How can a nanobody grip a stretch of β-sheet where oily side chains lie among amides and charges of both signs? That is the problem posed by this site on a DUF3168 domain-containing protein from Rhodobacterales. All structures and binding effects described here are computed, not measured in a laboratory.

The target sequence is: MSSPATELQDAIEAAVRADAALMAIIAGIYDRVPDRPWGAANGYISFGPWDSVSQEGGCQAIEDVSLQLDAWSNRTGRAHCEEIMQRLRRIMGQVQTDRHPIVARGDPFSQVLRDPNGLTLHGVLRYEFQMERYDG

The starting nanobody is: QVQLQESGGGLVQPGGSLRLSCAASGSISQILMMGWYRQTPGNQRELVATIESDGKINYADSLKGRFTISRENAENTVYLQMNSLKPEDTAIYYCKYFILLRGGDLADYWGQGTQVTVSS

Backbone model:
Amino acid sequence: MSSPATELQDAIEAAVRADAALMAIIAGIYDRVPDRPWGAANGYISFGPWDSVSQEGGCQAIEDVSLQLDAWSNRTGRAHCEEIMQRLRRIMGQVQTDRHPIVARGDPFSQVLRDPNGLTLHGVLRYEFQMERYDG
Amino acid sequence: QVQLQESGGGLVQPGGSLRLSCAASGSISQILMMGWYRQTPGNQRELVATIESDGKINYADSLKGRFTISRENAENTVYLQMNSLKPEDTAIYYCKYFILLRGGDLADYWGQGTQVTVSS
Repeated sequence: MSSPATELQDAIEAAVRADAALMAIIAGIYDRVPDRPWGAANGYISFGPWDSVSQEGGCQAIEDVSLQLDAWSNRTGRAHCEEIMQRLRRIMGQVQTDRHPIVARGDPFSQVLRDPNGLTLHGVLRYEFQMERYDG
Repeated sequence: QVQLQESGGGLVQPGGSLRLSCAASGSISQILMMGWYRQTPGNQRELVATIESDGKINYADSLKGRFTISRENAENTVYLQMNSLKPEDTAIYYCKYFILLRGGDLADYWGQGTQVTVSS
């Protein structure tokens, strides 16, 4: 059975794979990162932690879904990772779900970090969503 | 390993003020975001305010103008100044930190909560 969070993850994955410009600069988007994730693009996207919390005390079936995406780049400089992040922010602001509609989007946390070895950039994007949950 | 210590809660009359603080210690490479949440009985935690490492601040809409979040970078401490307190502000207040650990891992940490009670 599809949960709000599962539907959201599926919708995000589909939106990323449908974005030809984004797909041209990443090897893929992964729920489980493969052994060799970089590909020729020297970059990829992975799903980070998520959680889902139902609002209690109300009559409405609303879920607060927190979802993290991780953008990875080992190209020289910050431009590649920043472009992945820019396109992800656009997708996350526009993504829609059918069975469990998104009713609100929070402001995202969005930053690009350099890993300790100085070679890999890690873009962290966290979004908060409020979604209706339909038990059907 | 990161430890959070909250303080500043208590009982206050309507219209009064309180200042909450939360200090972080441990194996921290960088603090990415600090914030305050609150929880009333029977409800989930709700956002009060956050401040990001670049200075971006977000407030819950209903609390703008009465609550102010601030930070002191040298001591890894976040504050919540609460003015014009109302009975509906009665809740357990939790601090939350989003942290890059020295090993490179990202983690969220929550405080244990501090009670704020507003009543005459």

Each mutant is compared with the template, the best design so far.

The binder's D108, in the CDR3 loop, forms a salt bridge with the target's R126. What does D108->N do?

It brings a predicted loss, and the mutant cannot be placed reliably on the target. Asparagine keeps roughly the shape of aspartate without its charge, which suggests that the charge matters.

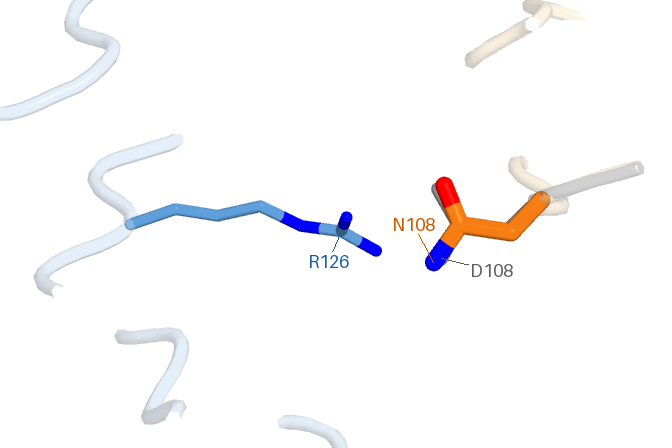
D108->N overlaid on the template's pose near target R126, with the old side chain gray, the new one orange and the target blue. In every panel, a dashed line is a polar contact in that particular model; the discussion ignores those that don't recur across predictions.

What if D108->Y offers the target's R126 an aromatic ring instead of the salt bridge?

The mutant scores below the template, with no dependable binding geometry. Tyrosine can stack against arginine, but that apparently does not make up for the ion pair.

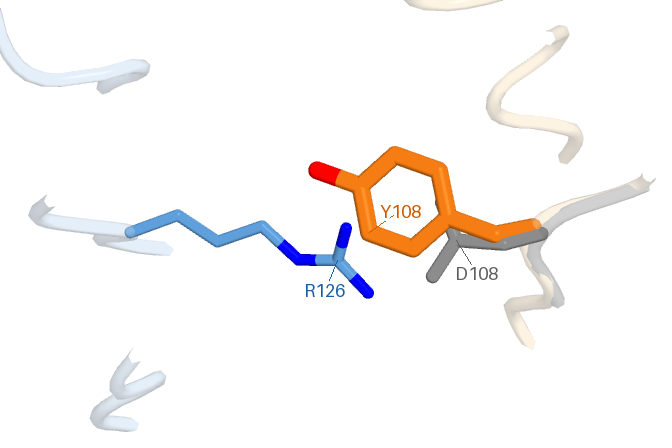
D108->Y overlaid on the template's pose, beside target R126.

In CDR2, the binder's E52 rests against the target's F109. How does E52->L fare?

It is predicted to bind worse, and its contacts are uncertain. Leucine seems a natural partner for phenylalanine, so the loss hints that this position also needs a polar tip.

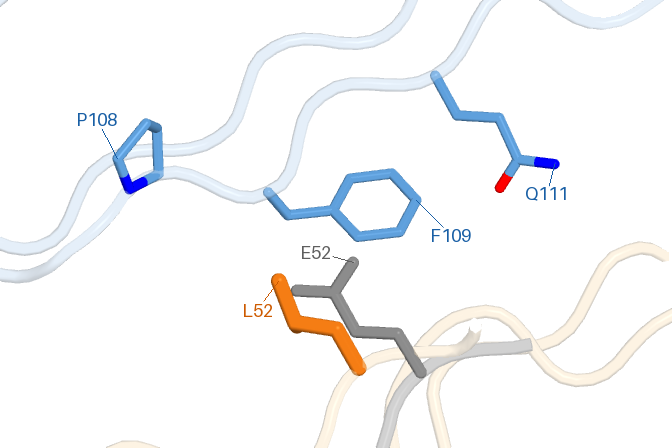
E52->L with target P108, F109 and Q111.

How does histidine, in D108->H, compare with the aspartate that pairs with the target's R126?

It comes out behind in the prediction, without a trustworthy placement. Histidine can form hydrogen bonds but is mostly neutral, so the missing negative charge is again the likely cause.

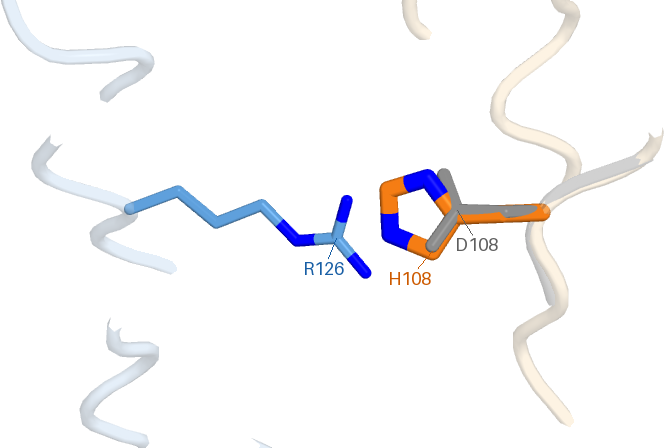
D108->H overlaid on the template's pose, beside target R126.

The binder's M33, in CDR1, also lies against the target's F109. What follows from M33->Q?

The replacement is predicted to be harmful, and no clear complex emerges. Glutamine has a similar length, but its amide is probably a poorer cover for the ring than methionine's nonpolar end.

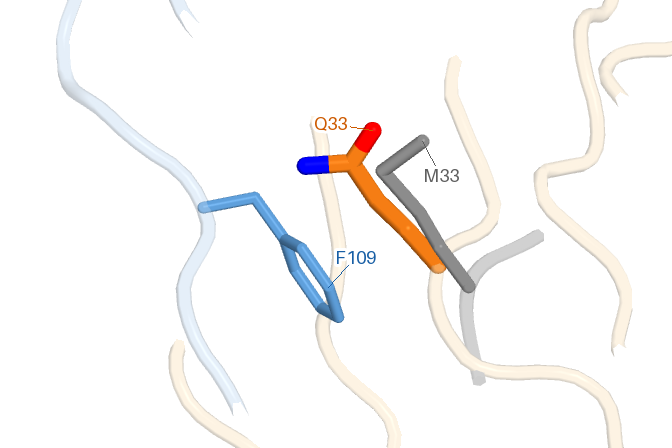
M33->Q beside target F109.

In CDR3, the binder's L106 touches the target's H122 and V124. What is the effect of L106->N?

The mutant scores below the template and has no well-defined docking position. A polar amide is costly to bury and presumably suits the valine less than leucine does.

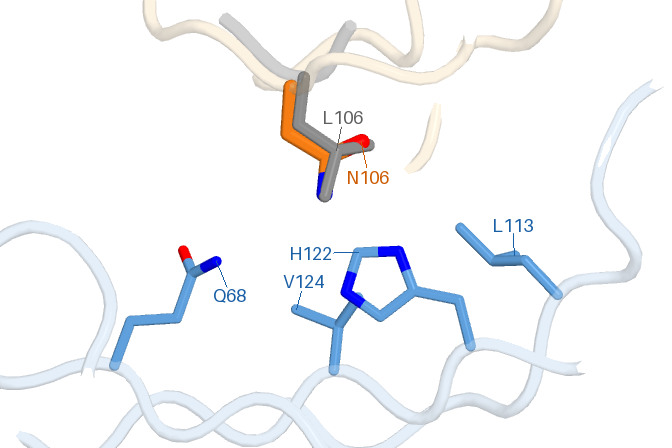
L106->N among target Q68, L113, H122 and V124.

The binder's S53, in CDR2, hydrogen-bonds to the target's Q111. Does the extra methyl group of S53->T matter?

It gives a predicted loss, although the hydroxyl remains. The branch may crowd the loop or turn the hydroxyl away, but the modelled complex is too uncertain to tell.

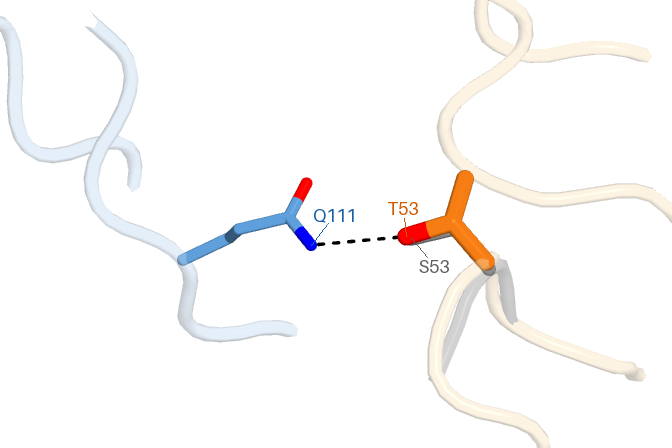
S53->T beside target Q111.

The binder's N58, in CDR2, only grazes the target's D107. What happens with N58->R?

This is a predicted gain, and the mutant becomes the template. R58 lies against D107, forms a salt bridge with it and hydrogen-bonds to its backbone. The binder's K56 also gains a salt bridge to D107. Greater reach and a positive charge probably engage an acid that was scarcely used.

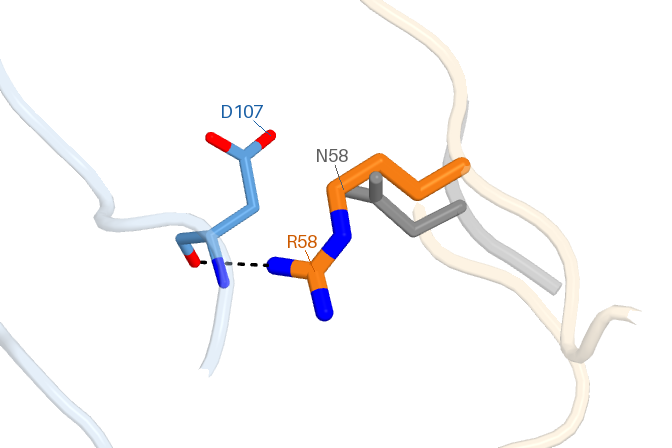
N58->R beside target D107.

How does reversing a charge with E52->R, where the binder touches the target's F109, turn out?

The mutant is predicted to bind far worse and cannot be positioned with confidence. Arginine may be too long for this spot, or its positive charge may be unwelcome there.

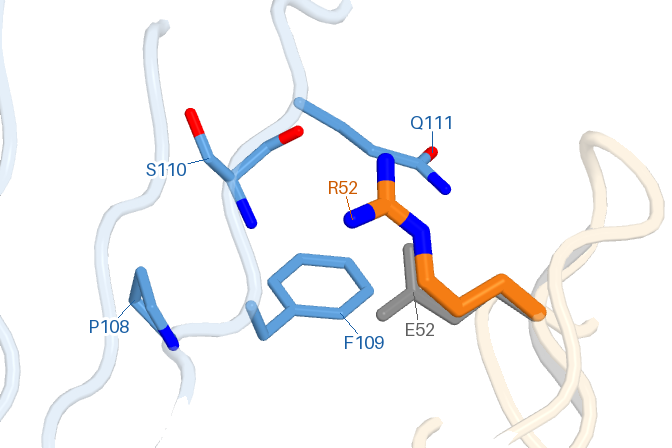
E52->R overlaid on the template's pose, with target P108, F109, S110 and Q111.

The binder's F98, in CDR3, sits against the target's F109, V124 and R126. What does trading its ring for a flexible chain, F98->M, do?

The mutant comes out ahead in the prediction and becomes the template, carrying R58 with it. M98 touches F109 and R126 but no longer V124, and the nanobody shifts. The backbones of its G104 and L106 now hydrogen-bond to the target's Q68, and its D105 meets the target's P49. At the target's D107, the K56 salt bridge and R58's hydrogen bond to the backbone are lost. The pliable methionine plausibly lets CDR3 settle against the sheet, outweighing those losses.

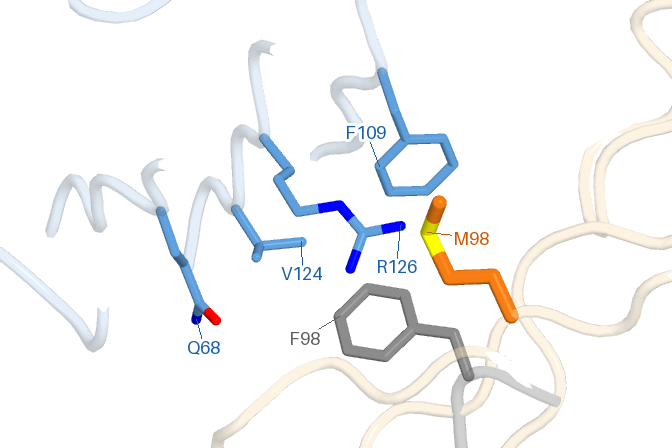
F98->M with target Q68, F109, V124 and R126.

The binder's D108 still pairs with the target's R126, but now also lies near the like-charged target residue E128. What comes of D108->F?

A large predicted loss follows. F108 leans on R126, and the binder's K96 is no longer close to that arginine. Neither the packing nor the relief from like charges seems to repay the salt bridge.

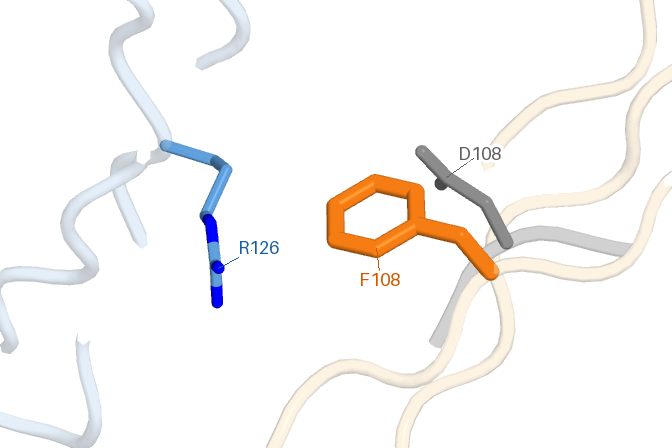
D108->F beside target R126.

In CDR1, the binder's L32 touches the target's F109 and L113, while its backbone hydrogen-bonds to Q111. How does L32->W compare?

It scores far below the template, with no reliable arrangement of the two proteins. Both residues are hydrophobic, so the likely trouble is that tryptophan is too bulky for the space.

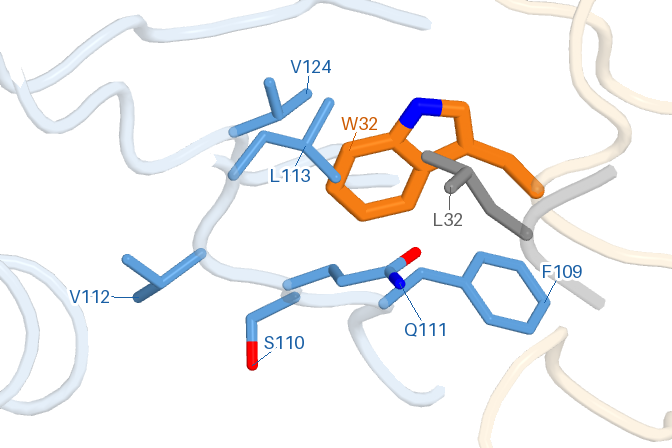
L32->W among target F109, S110, Q111, V112, L113 and V124.

The binder's G104, in CDR3, reaches the target's Q68 through a backbone hydrogen bond. What does adding a side chain with G104->S change?

The replacement is predicted to be harmless but no real help, and the template stays. S104 keeps the same bond, as might be expected of a contact made by the backbone.

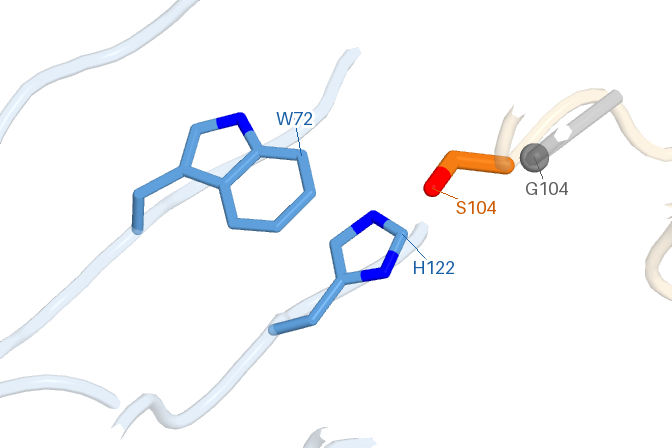
G104->S near target W72 and H122.

What if E52->Q turns the acid lying against the target's F109 into an amide?

The mutant is predicted to bind better, and Q52 joins R58 and M98 in the template. It still touches F109 and adds hydrogen bonds to the target's Q111 and the backbone of S110, while the binder's D54 comes against Q111. Glutamine keeps glutamate's size but can donate hydrogen bonds as well as accept them. That may explain why it suits a position where nonpolar leucine and long, charged arginine do not.

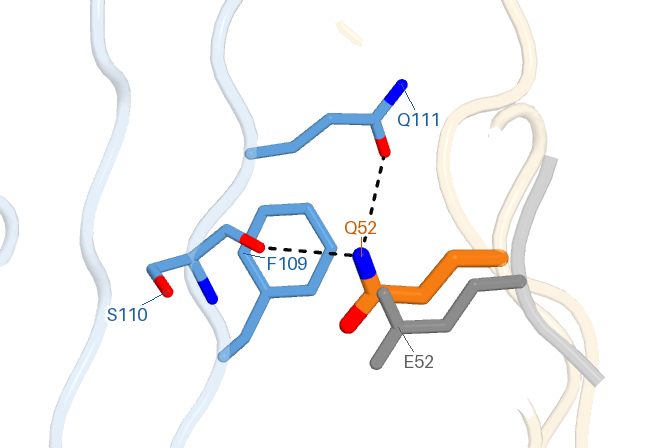
E52->Q with target F109, S110 and Q111.

The binder's G104 still bonds through its backbone to the target's Q68. How does a large ring, G104->Y, fare there?

It comes out about level in the prediction and is not carried forward. Y104 keeps the backbone bond, touches the target's W72, D115 and H122, and hydrogen-bonds to D115. Meanwhile the binder's framework residue Q44 loses its hydrogen bond to the target's Q55. The changes may offset each other, though the contacts alone do not settle this.

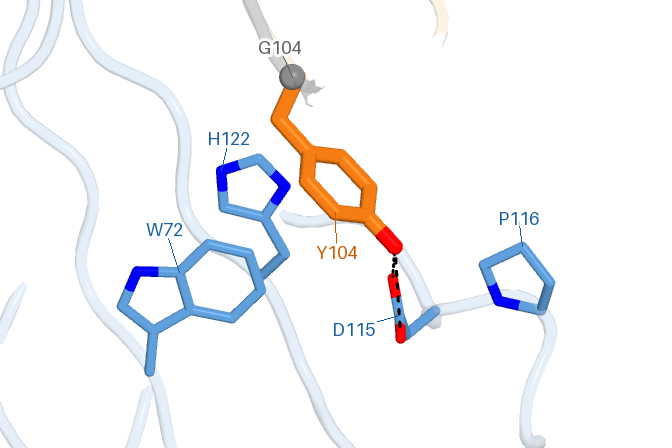
G104->Y with target W72, D115, P116 and H122.

The binder's L106 now lies against the target's Q68, F109, V124 and R126, with its backbone bonded to Q68. What does L106->M bring?

It brings a predicted loss. M106 keeps the same partners, but the binder's M98 loses touch with the target's R126, and its Q44 loses the bond to the target's Q55. Branched leucine may hold the surrounding interface in place better than flexible methionine.

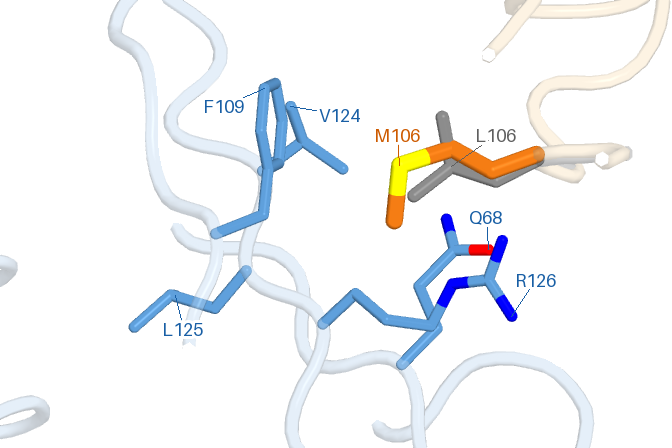
L106->M among target Q68, F109, V124, L125 and R126.

The best design overall combines N58->R, F98->M and E52->Q. It is predicted to bind far better than the starting nanobody, with moderate confidence in the modelled interface.

Its sequence is: QVQLQESGGGLVQPGGSLRLSCAASGSISQILMMGWYRQTPGNQRELVATIQSDGKIRYADSLKGRFTISRENAENTVYLQMNSLKPEDTAIYYCKYMILLRGGDLADYWGQGTQVTVSS

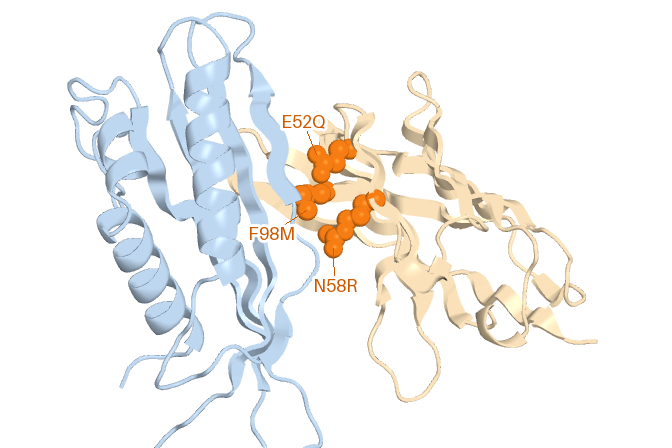
The final complex, with the target pale blue, the binder pale orange and the replaced side chains Q52, R58 and M98 as orange spheres.

The predictions favor a binder that covers the target's F109 and its neighbours with medium-sized nonpolar side chains: leucine at binder positions 32 and 106, and methionine at 33 and 98. Beside this patch, they favor glutamine at 52 and serine at 53 for hydrogen bonds around the target's Q111. Opposite charges complete the fit, with the binder's R58 facing the target's D107 and the binder's D108 facing the target's R126. Binder position 104 works through its backbone and accepts serine or tyrosine without predicted benefit. The changes to avoid in the binder are removing the charge at 108, placing an amide at 33 or 106, using methionine at 106, branching at 53, putting leucine or arginine at 52, and enlarging 32 to tryptophan.